The target is a GHMP kinase N-terminal domain-containing protein from Flavobacteriales.

Target sequence: MVADAQYIHSPGKLMLTGEYFVLDGAKTLAVPTVLGQSFQCIEEQSTIPLLIWNAYHLEKLWLSFTVNYRTWEIIATNDIEATDFIVNTLKIIQKKSKTKLQENIQYSISTRLEFPSDYGLGSSSTLMTNLGKWANIDAFELNAQALGGSGYDIAVAICQKPIIYALKAQKPTYTEVQFSPTFRDEIIFIHLGKKQNSREGIKKYRTKEKSEKLILQINDLTEETLLCDDIATFSELMVQHENIVSHFLEIPTAKALLFPECPVFIKSLGAWGGDFVMSRKFNGYQDYFASKNITTILDWKTLIKG

Starting minibinder sequence: MKTREEIRELVERHEDEISRLFNPALFEFLMRRFGSVSVDEDEIRRFFDEFGFDDFQLDFFLDLRDE

Computed backbone of the complex, before any changes:
């Protein structure tokens, strides 16, 4: 019996600028995170074409199934809906890959998400990137067929570096950039943990016209942010970005709603009402955020790769 | 509860928006599985969180489910 083992890791991502307007072609600065997803596959010769899947969130097994990849019969599972999602992805892989799911091999796949799934760091896009690497297929093409979406998190996962991302004629384009500001040790990320009734942002965004002038304004902020090397200027840019989004959506800023006494900037990351906000350190910040029932504050060094 | 025909019509009405955030076939799959008003929103949020869909995708899905 011959067994092969393969280990793959992809980082997660954060979108620092361009939120919402990336959907209409604005430039986005996105960065990889230290934490992501690991993927391991053990291949064994077998006359039965089984694939065994075990997915972990941190140390907790949350999805386990066995499928026959010739007939696609699900032999065993602890979650049929999650299994169907992965099986649909595996079917796409079988059609595209020249090397995987083609012969009498038993596959034992283990994945591990290294952060809580509600962090929004891109667990599905890290999986698609890992699967693409594993099967020697284009991860962008796999993602487009399996999930859809903008693709920026695939680009971050592949590059493992900061990028400028934009949709041009609905096609992903991205450029690797250098973004390692000297003030990065002053930056913190606050996990809000709130998912309740956050639909208002996307609903407002969907119903409003996006002028070319507005998109260019966001592009300018993204480029100024990329080139910025002092915390005072960075803070002003983050406030400007937050205000543009607030005025466009007609929704108060996260600072106004959640952190009105905060003496420094608060910048929403991603969809408003969830995931993370970015801020900077100030005297007593740990106690301040604790008073707002915040339990997770991460430093740049802990969260951002590089 | 939406029928398959109602879901197809919903996808056709919003094709450009759906394609920006999802593969359309995946969106139809999710709508068949979670599109009933009887499905608890917290169950949908947990599923989307566990698979790493972002908040744009979740909020958009829920908005269209209620349509």
């Amino acid at each position: 019996m011959v067994a092969d083992a393969q280990y793959i890791h992809s980082p997660g991502k954060l979108m620092l600028t361009g939120e919402y307007f990336v959907l209409d072609g604005a430039k986005t600065l996105a960065v990889p995170t230290v934490l992501g997803q690991s993927f391991q596959c053990i291949e064994e010769q077998s006359t039965i074409p089984l694939l065994i899947w075990n997915a972990y969130h941190l140390e907790k097994l949350w999805l386990s199934f066995t499928v026959n990849y010739r007939t696609w019969e699900i032999i065993a599972t602890n979650d049929i809906e999650a299994t169907d999602f992965i099986v649909n992805t595996l079917k796409i892989i079988q059609k595209k890959s020249k090397t995987k799911l083609q012969e009498n091999i038993q596959y034992s796949i283990s994945t591990r998400l290294e952060f809580p799934s509600d962090y929004g760091l891109g667990s599905s896009s890290t999986l698609m990137t890992n699967l693409g690497k594993w099967a020697n297929i284009d991860a962008f093409e796999l993602n487009a067929q399996a999930l859809g979406g903008s693709g920026y998190d695939i680009a971050v996962a592949i590059c493992q570096k900061p990028i400028i991302y934009a949709l041009k004629a609905q096609k992903p384009t991205y450029t690797e950039v250098q973004f390692s500001p000297t003030f990065r040790d002053e930056i913190i990320f606050i996990h809000l943990g709130k998912k309740q009734n956050s639909r208002e942002g996307i609903k407002k965004y969907r119903t409003k016209e996006k002028s070319e002038k507005l998109i260019l304004q966001i592009n300018d902020l993204t480029e100024e942010t990329l080139l910025c090397d002092d915390i005072a200027t960075f803070s002003e840019l983050m406030v400007q970005h937050e205000n543009i989004v607030s005025h466009f959506l007609e929704i108060p800023t996260a600072k106004a709603l959640l952190f009105p006494e905060c003496p420094v900037f608060i910048k929403s990351l991603g969809a408003w009402g969830g995931d993370f906000v970015m801020s900077r350190k100030f005297n007593g910040y740990q106690d301040y955020f604790a008073s707002k029932n915040i339990t997770t504050i991460l430093d740049w060094k802990t969260l951002i790769k590089g | 509860m939406k029928t398959r025909e109602e879901i197809r019509e919903l996808v056709e009405r919003h094709e450009d928006e759906i394609s920006r955030l999802f593969n359309p076939a995946l969106f139809e799959f999710l709508m068949r599985r979670f599109g009933s008003v009887s499905v608890d929103e917290d169950e949908i949020r947990r599923f989307f969180d566990e698979f790493g869909f972002d908040d744009f995708q979740l909020d958009f899905f829920l908005d269209l489910r209620d349509e």

All structures and binding effects described here are computed predictions, not experimental measurements.

The first design changes binder leucine 62 to isoleucine and leucine 64 to valine, and predicted binding is about the same. In helix 4, Ile62 rests against target Arg199 as leucine does, while Val64 gives up only a marginal contact with target Arg206. The starting sequence remains the best design so far.

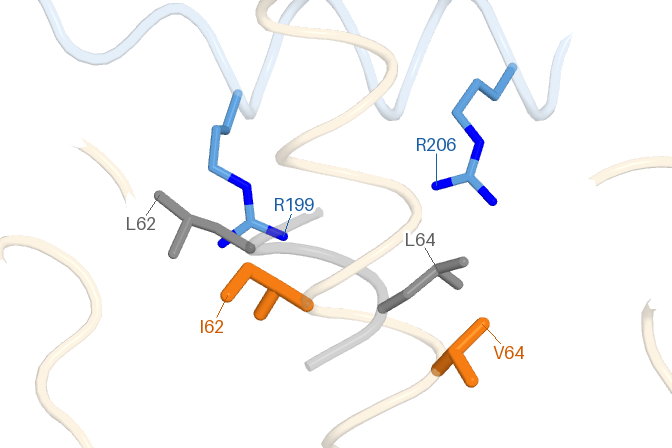
Leucine 62 to isoleucine and leucine 64 to valine, with old side chains gray, new ones orange, and target Arg199 and Arg206 blue. Throughout, dashed lines are the polar contacts of just the one model drawn; the text counts only contacts that most of the models share.

Changing arginine 20 to asparagine in binder helix 1 has a neutral predicted effect. A salt bridge to target Asp24 disappears and Asn20 only grazes target Gly149, suggesting that the bridge is dispensable.

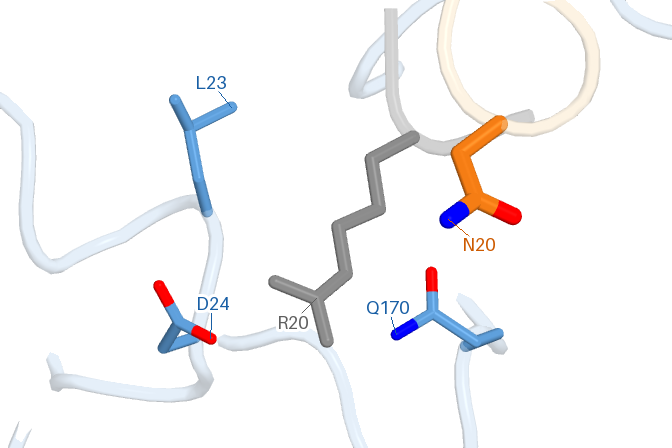
Arginine 20 to asparagine, with target Leu23, Asp24 and Gln170.

A design changing binder arginine 33 to histidine and phenylalanine 56 to tyrosine roughly matches the start in silico. His33 lies against target Glu81. Tyr56 keeps the ring's contacts with target Tyr20 and Ala271 and adds a hydrogen bond to the Tyr20 backbone, without evident benefit.

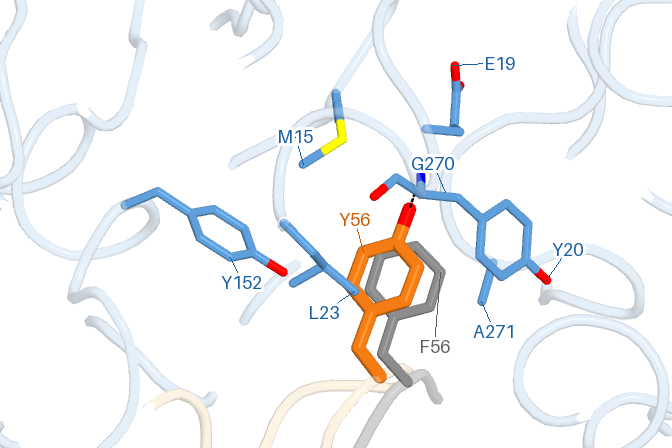
Phenylalanine 56 to tyrosine, with target Met15, Tyr20, Leu23 and Ala271.

Changing glutamate 15 to serine in binder helix 1 leaves predicted binding essentially unchanged. Neither side chain has a lasting contact with the target, which probably explains the indifference.

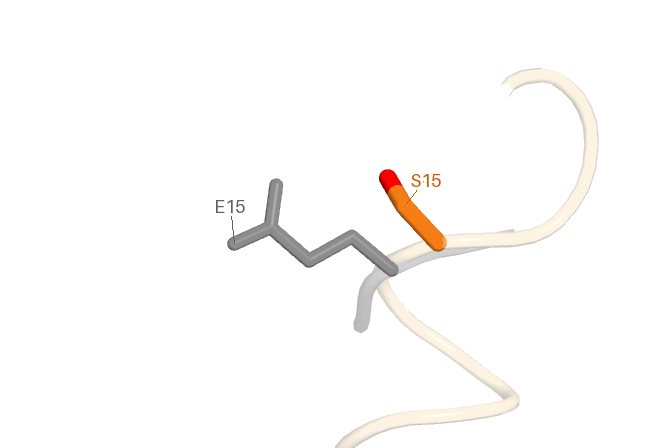
Glutamate 15 to serine, with no target residue near enough to be drawn.

Changing phenylalanine 56 to asparagine in binder helix 4 is predicted to impair binding. Phe56 nestles against target Glu19, Tyr20, Gly270 and Ala271, whereas the variant cannot be placed reliably on the target. A short polar side chain probably cannot cover the surface that either aromatic ring does. Phenylalanine is retained.

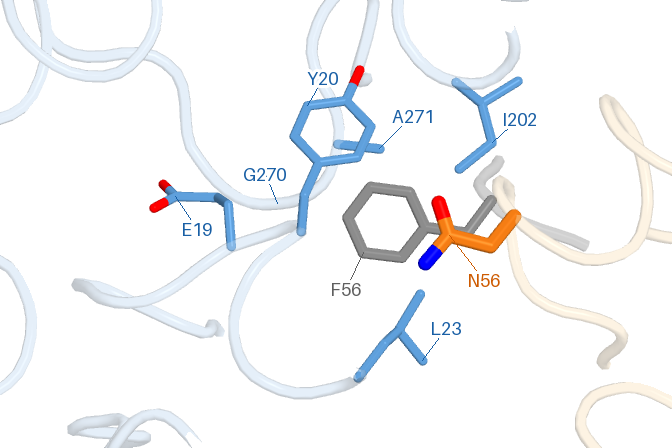
Phenylalanine 56 to asparagine, with target Glu19, Tyr20, Gly270 and Ala271.

With binder leucine 62 changed to methionine, the design is about as likely to bind as the start, by the model. Both residues lie along target Arg199, whose long aliphatic stem seems to accept leucine, isoleucine or methionine as a neighbor.

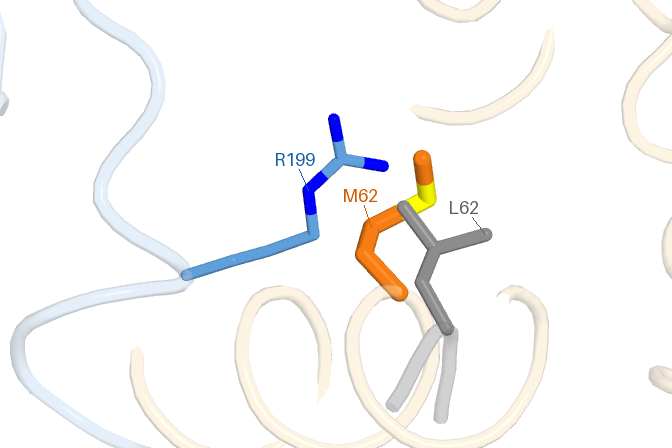
Leucine 62 to methionine, with target Arg199.

The next replacement, phenylalanine 47 to tyrosine in binder helix 3, makes no appreciable difference in silico. Phenylalanine brushes target Ala82, and tyrosine is just as lightly engaged with target Asp79 and Glu81. The added hydroxyl appears to find no partner on the target.

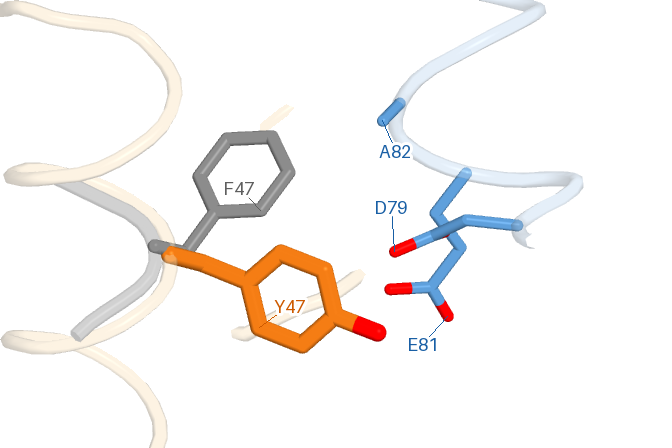
Phenylalanine 47 to tyrosine, with target Asp79, Glu81 and Ala82.

For aspartate 49 to leucine together with phenylalanine 51 to histidine, both in binder helix 3, the predicted effect is neutral. Position 49 shifts its contact from target Ser117 to Asp118. His51 stays against target Trp62, Ala82 and Phe85 but no longer reaches Ile86, so this hydrophobic patch seems to tolerate a smaller, more polar ring.

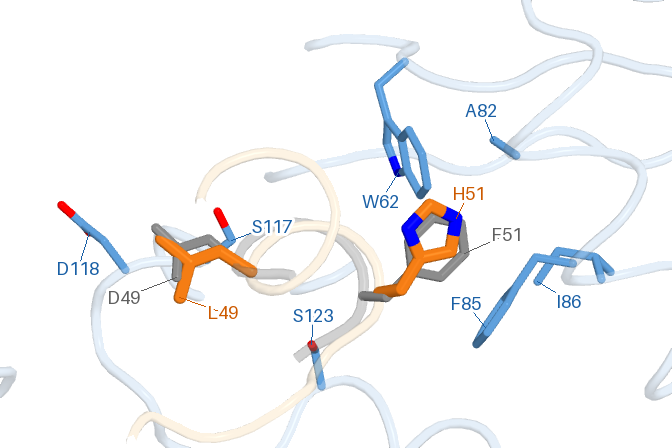
Phenylalanine 51 to histidine and aspartate 49 to leucine, with target Trp62, Ala82, Phe85, Ile86, Ser117 and Asp118.

A design changing binder leucine 21 to lysine and leucine 62 to threonine is predicted to bind more weakly than the start. Leu21, in helix 1, sits loosely beside target Leu23, Leu147, Gly148 and Gly149, and Leu62 leans on target Arg199. The variant has no dependable modelled complex, so its contacts cannot explain the result. Lysine may put a charge in a largely nonpolar spot, or threonine may be a poor partner for the arginine stem, but the two effects cannot be separated.

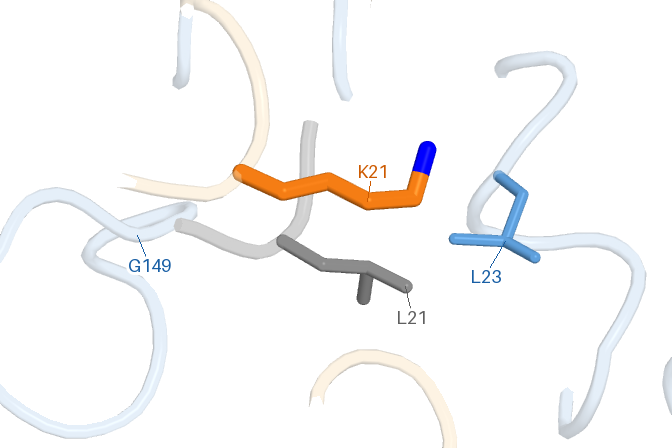
Leucine 21 to lysine, with target Leu23 and Gly149.

Pairing binder aspartate 49 to leucine with phenylalanine 51 to tyrosine neither improves nor impairs predicted binding. The Leu49 backbone hydrogen-bonds to target Ser123. Tyr51 leaves target Trp62 and Ile86, touches Leu147, and forms hydrogen bonds to the backbone of Ala82 and Phe85. These gains may simply offset the lost packing. The start is still the best design so far.

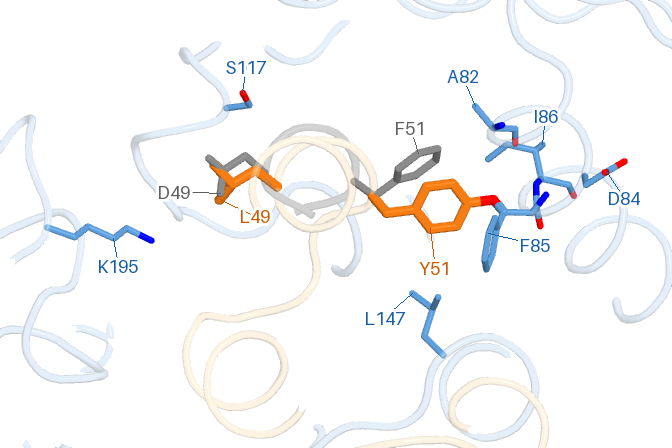
Phenylalanine 51 to tyrosine and aspartate 49 to leucine, with target Ala82, Phe85, Ile86, Ser117 and Leu147.

A design changing binder leucine 21 to valine and glutamate 50 to alanine outperforms the start in silico by a wide margin. Where leucine makes only glancing contacts, Val21 forms a main-chain hydrogen bond with the backbone of target Gly149, perhaps because a shorter side chain lets helix 1 approach that loop. Ala50 keeps glutamate's contact with target Trp62, loses the one with His57, and removes a charge from the edge of the hydrophobic patch. Elsewhere, binder Phe56 trades target Glu19 and Ala271 for Ile202 and Tyr205. Neither replacement can be credited alone, and both are carried forward in the new best design so far.

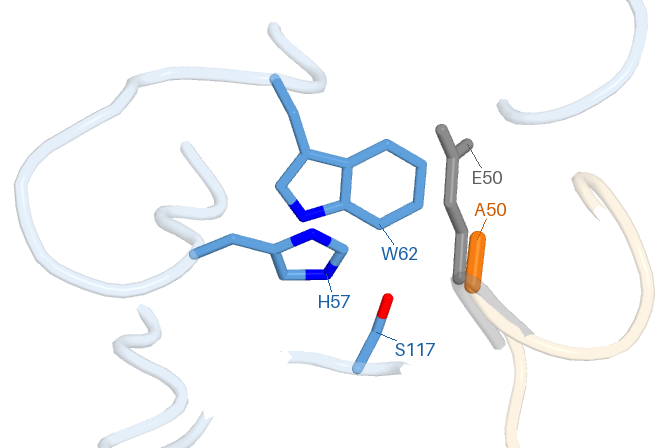
Glutamate 50 to alanine, with target His57, Trp62 and Ser117.

On this background, changing asparagine 23 to serine in the loop after binder helix 1 is predicted to improve binding. Both residues lie against target Gln145 and Leu147 and pair with the Leu147 backbone. Asparagine also hydrogen-bonds to the backbone of target Ala144 and Gln145, whereas serine engages that of Gln145 and Ala146. The short hydroxyl side chain may fit this exposed helix end better, with less flexibility to lose. Ser23 joins the best design so far.

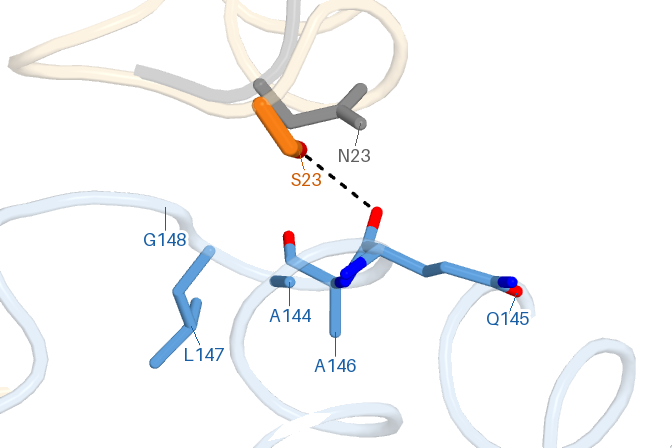
Asparagine 23 to serine, with target Ala144, Gln145, Ala146 and Leu147.

Changing binder aspartate 49 to glutamate and alanine 50 to leucine gives a design on a par with the best so far in silico. Position 49 keeps its backbone hydrogen bond to target Ser117 but loses a salt bridge to Lys195. Leu50, like alanine, touches target Trp62 and bonds through its backbone to His57. Contacts made through the main chain plausibly depend little on these side chains. Neither replacement is kept.

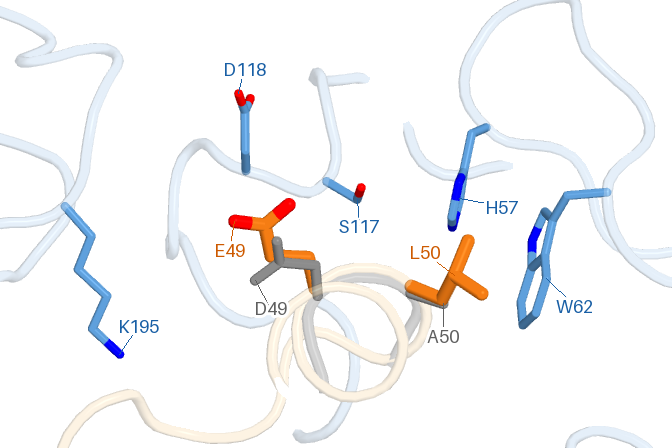
Alanine 50 to leucine and aspartate 49 to glutamate, with target His57, Trp62, Ser117 and Lys195.

For binder leucine 26 to glutamine combined with aspartate 59 to tryptophan, the predicted effect is strongly negative. In helix 2, Leu26 spans target Phe85 and Leu147; Gln26 loses the Leu147 contact and bonds to the backbone of target Ala146, which binder Ser23 no longer does. In helix 4, Trp59 spreads over target Asn197, Ser198, Arg199 and Ile202 but lacks aspartate's hydrogen bond to Ser198. Polarity at position 26, bulk at position 59, or both could be responsible, and the pair is dropped.

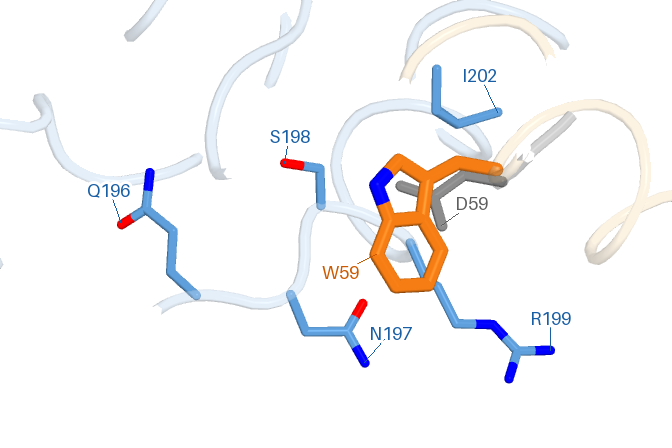
Aspartate 59 to tryptophan, with target Asn197, Ser198, Arg199 and Ile202.

With binder phenylalanine 51 changed to methionine, the design is predicted to bind more tightly than the best so far and takes its place. Met51 retains target Trp62, Ala82 and Phe85 but not Ile86, and a backbone hydrogen bond to target Ser124 passes from position 51 to binder Gly52. The contacts alone do not explain the gain. A flexible nonpolar chain may settle into this patch more easily than the rings tried here.

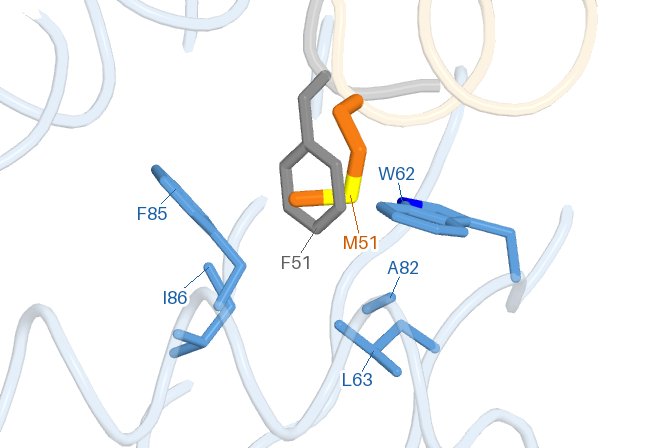
Phenylalanine 51 to methionine, with target Trp62, Ala82, Phe85 and Ile86.

Changing binder leucine 26 to arginine and arginine 45 to lysine makes the design less likely to bind, by the model. Arg26 hydrogen-bonds to target Thr89 and the backbone of Phe85 and Ala146, yet the Leu147 contact is lost, as is the bond from binder Ser23 to Ala146. Lys45 exchanges an unfavorable approach to target Lys194 for a salt bridge with Asp275. The resemblance to the Gln26 design points toward position 26, although no design tests it alone. Leu26 and Arg45 stay.

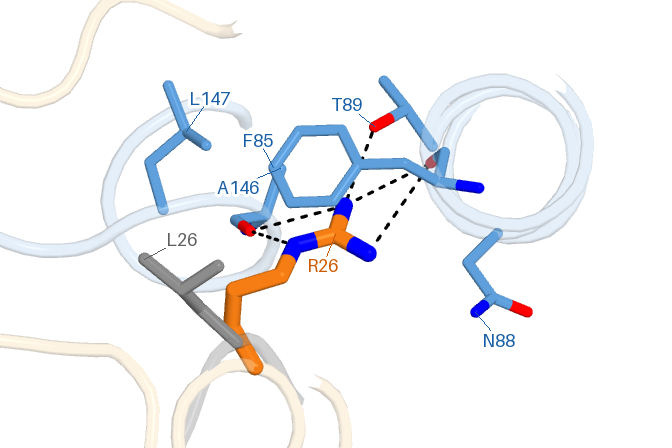
Leucine 26 to arginine, with target Phe85, Thr89, Ala146 and Leu147.

Changing arginine 45 to glutamate in binder helix 3 has little effect on predicted binding. The positive charge near target Lys194 is removed, Glu45 lies against target Lys195, and binder Asp49 and Asp55 gain salt bridges to that residue. Better charge pairing here seems to count for little, and the replacement is not adopted.

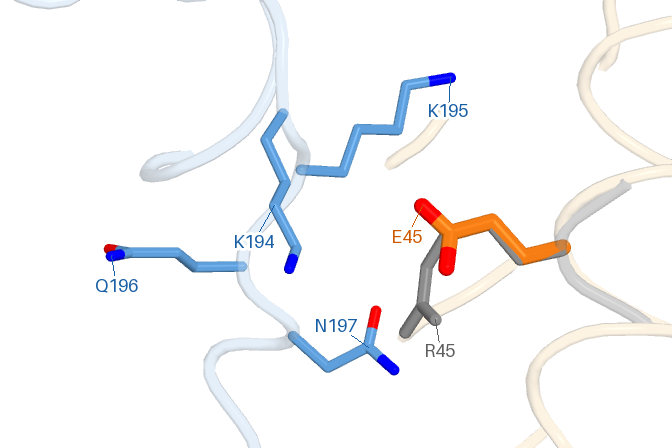
Arginine 45 to glutamate, with target Lys194 and Lys195.

The best design overall carries leucine 21 to valine, asparagine 23 to serine, glutamate 50 to alanine and phenylalanine 51 to methionine. It far outperforms the start in silico, and its interface is predicted with confidence.

Final minibinder sequence: MKTREEIRELVERHEDEISRVFSPALFEFLMRRFGSVSVDEDEIRRFFDAMGFDDFQLDFFLDLRDE

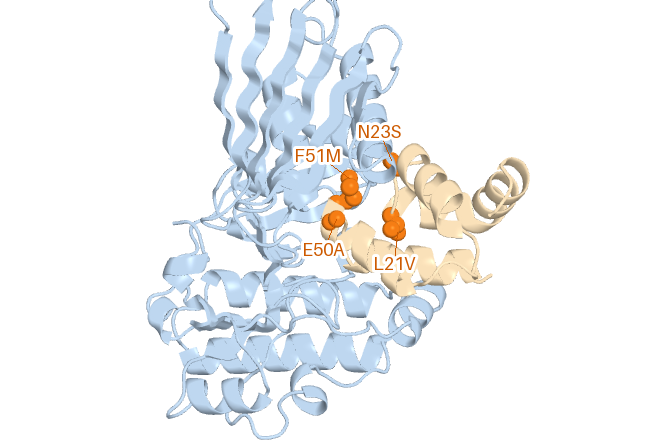
The final complex, with the target pale blue, the binder pale orange, and side chains that differ from the start as orange spheres.

The predictions favor a binder that hydrogen-bonds to the target backbone from Gln145 to Gly149, using serine at position 23 and the main chain of valine at 21. Beside target Trp62, Ala82 and Phe85, they favor flexible, nonpolar methionine at 51. The neighboring Ala50 is supported only jointly with Val21, and leucine also appears acceptable at 50. Position 56 is best kept aromatic against target Tyr20, Leu23, Ile202 and Tyr205. Less directly, the results support leucine at 26 across target Phe85 and Leu147, and a medium-sized nonpolar residue at 62 along target Arg199. Acidic binder residues at 17, 41, 63, 66 and 67 complement target Arg199, Lys203 and Arg206 in the model, although none is varied.

The predictions argue against a short polar residue at 56 and, from paired replacements only, against polar or charged residues at 26, lysine at 21, tryptophan at 59 and threonine at 62. Altering charges at binder positions 15, 20, 33, 45 and 49 brings no predicted gain.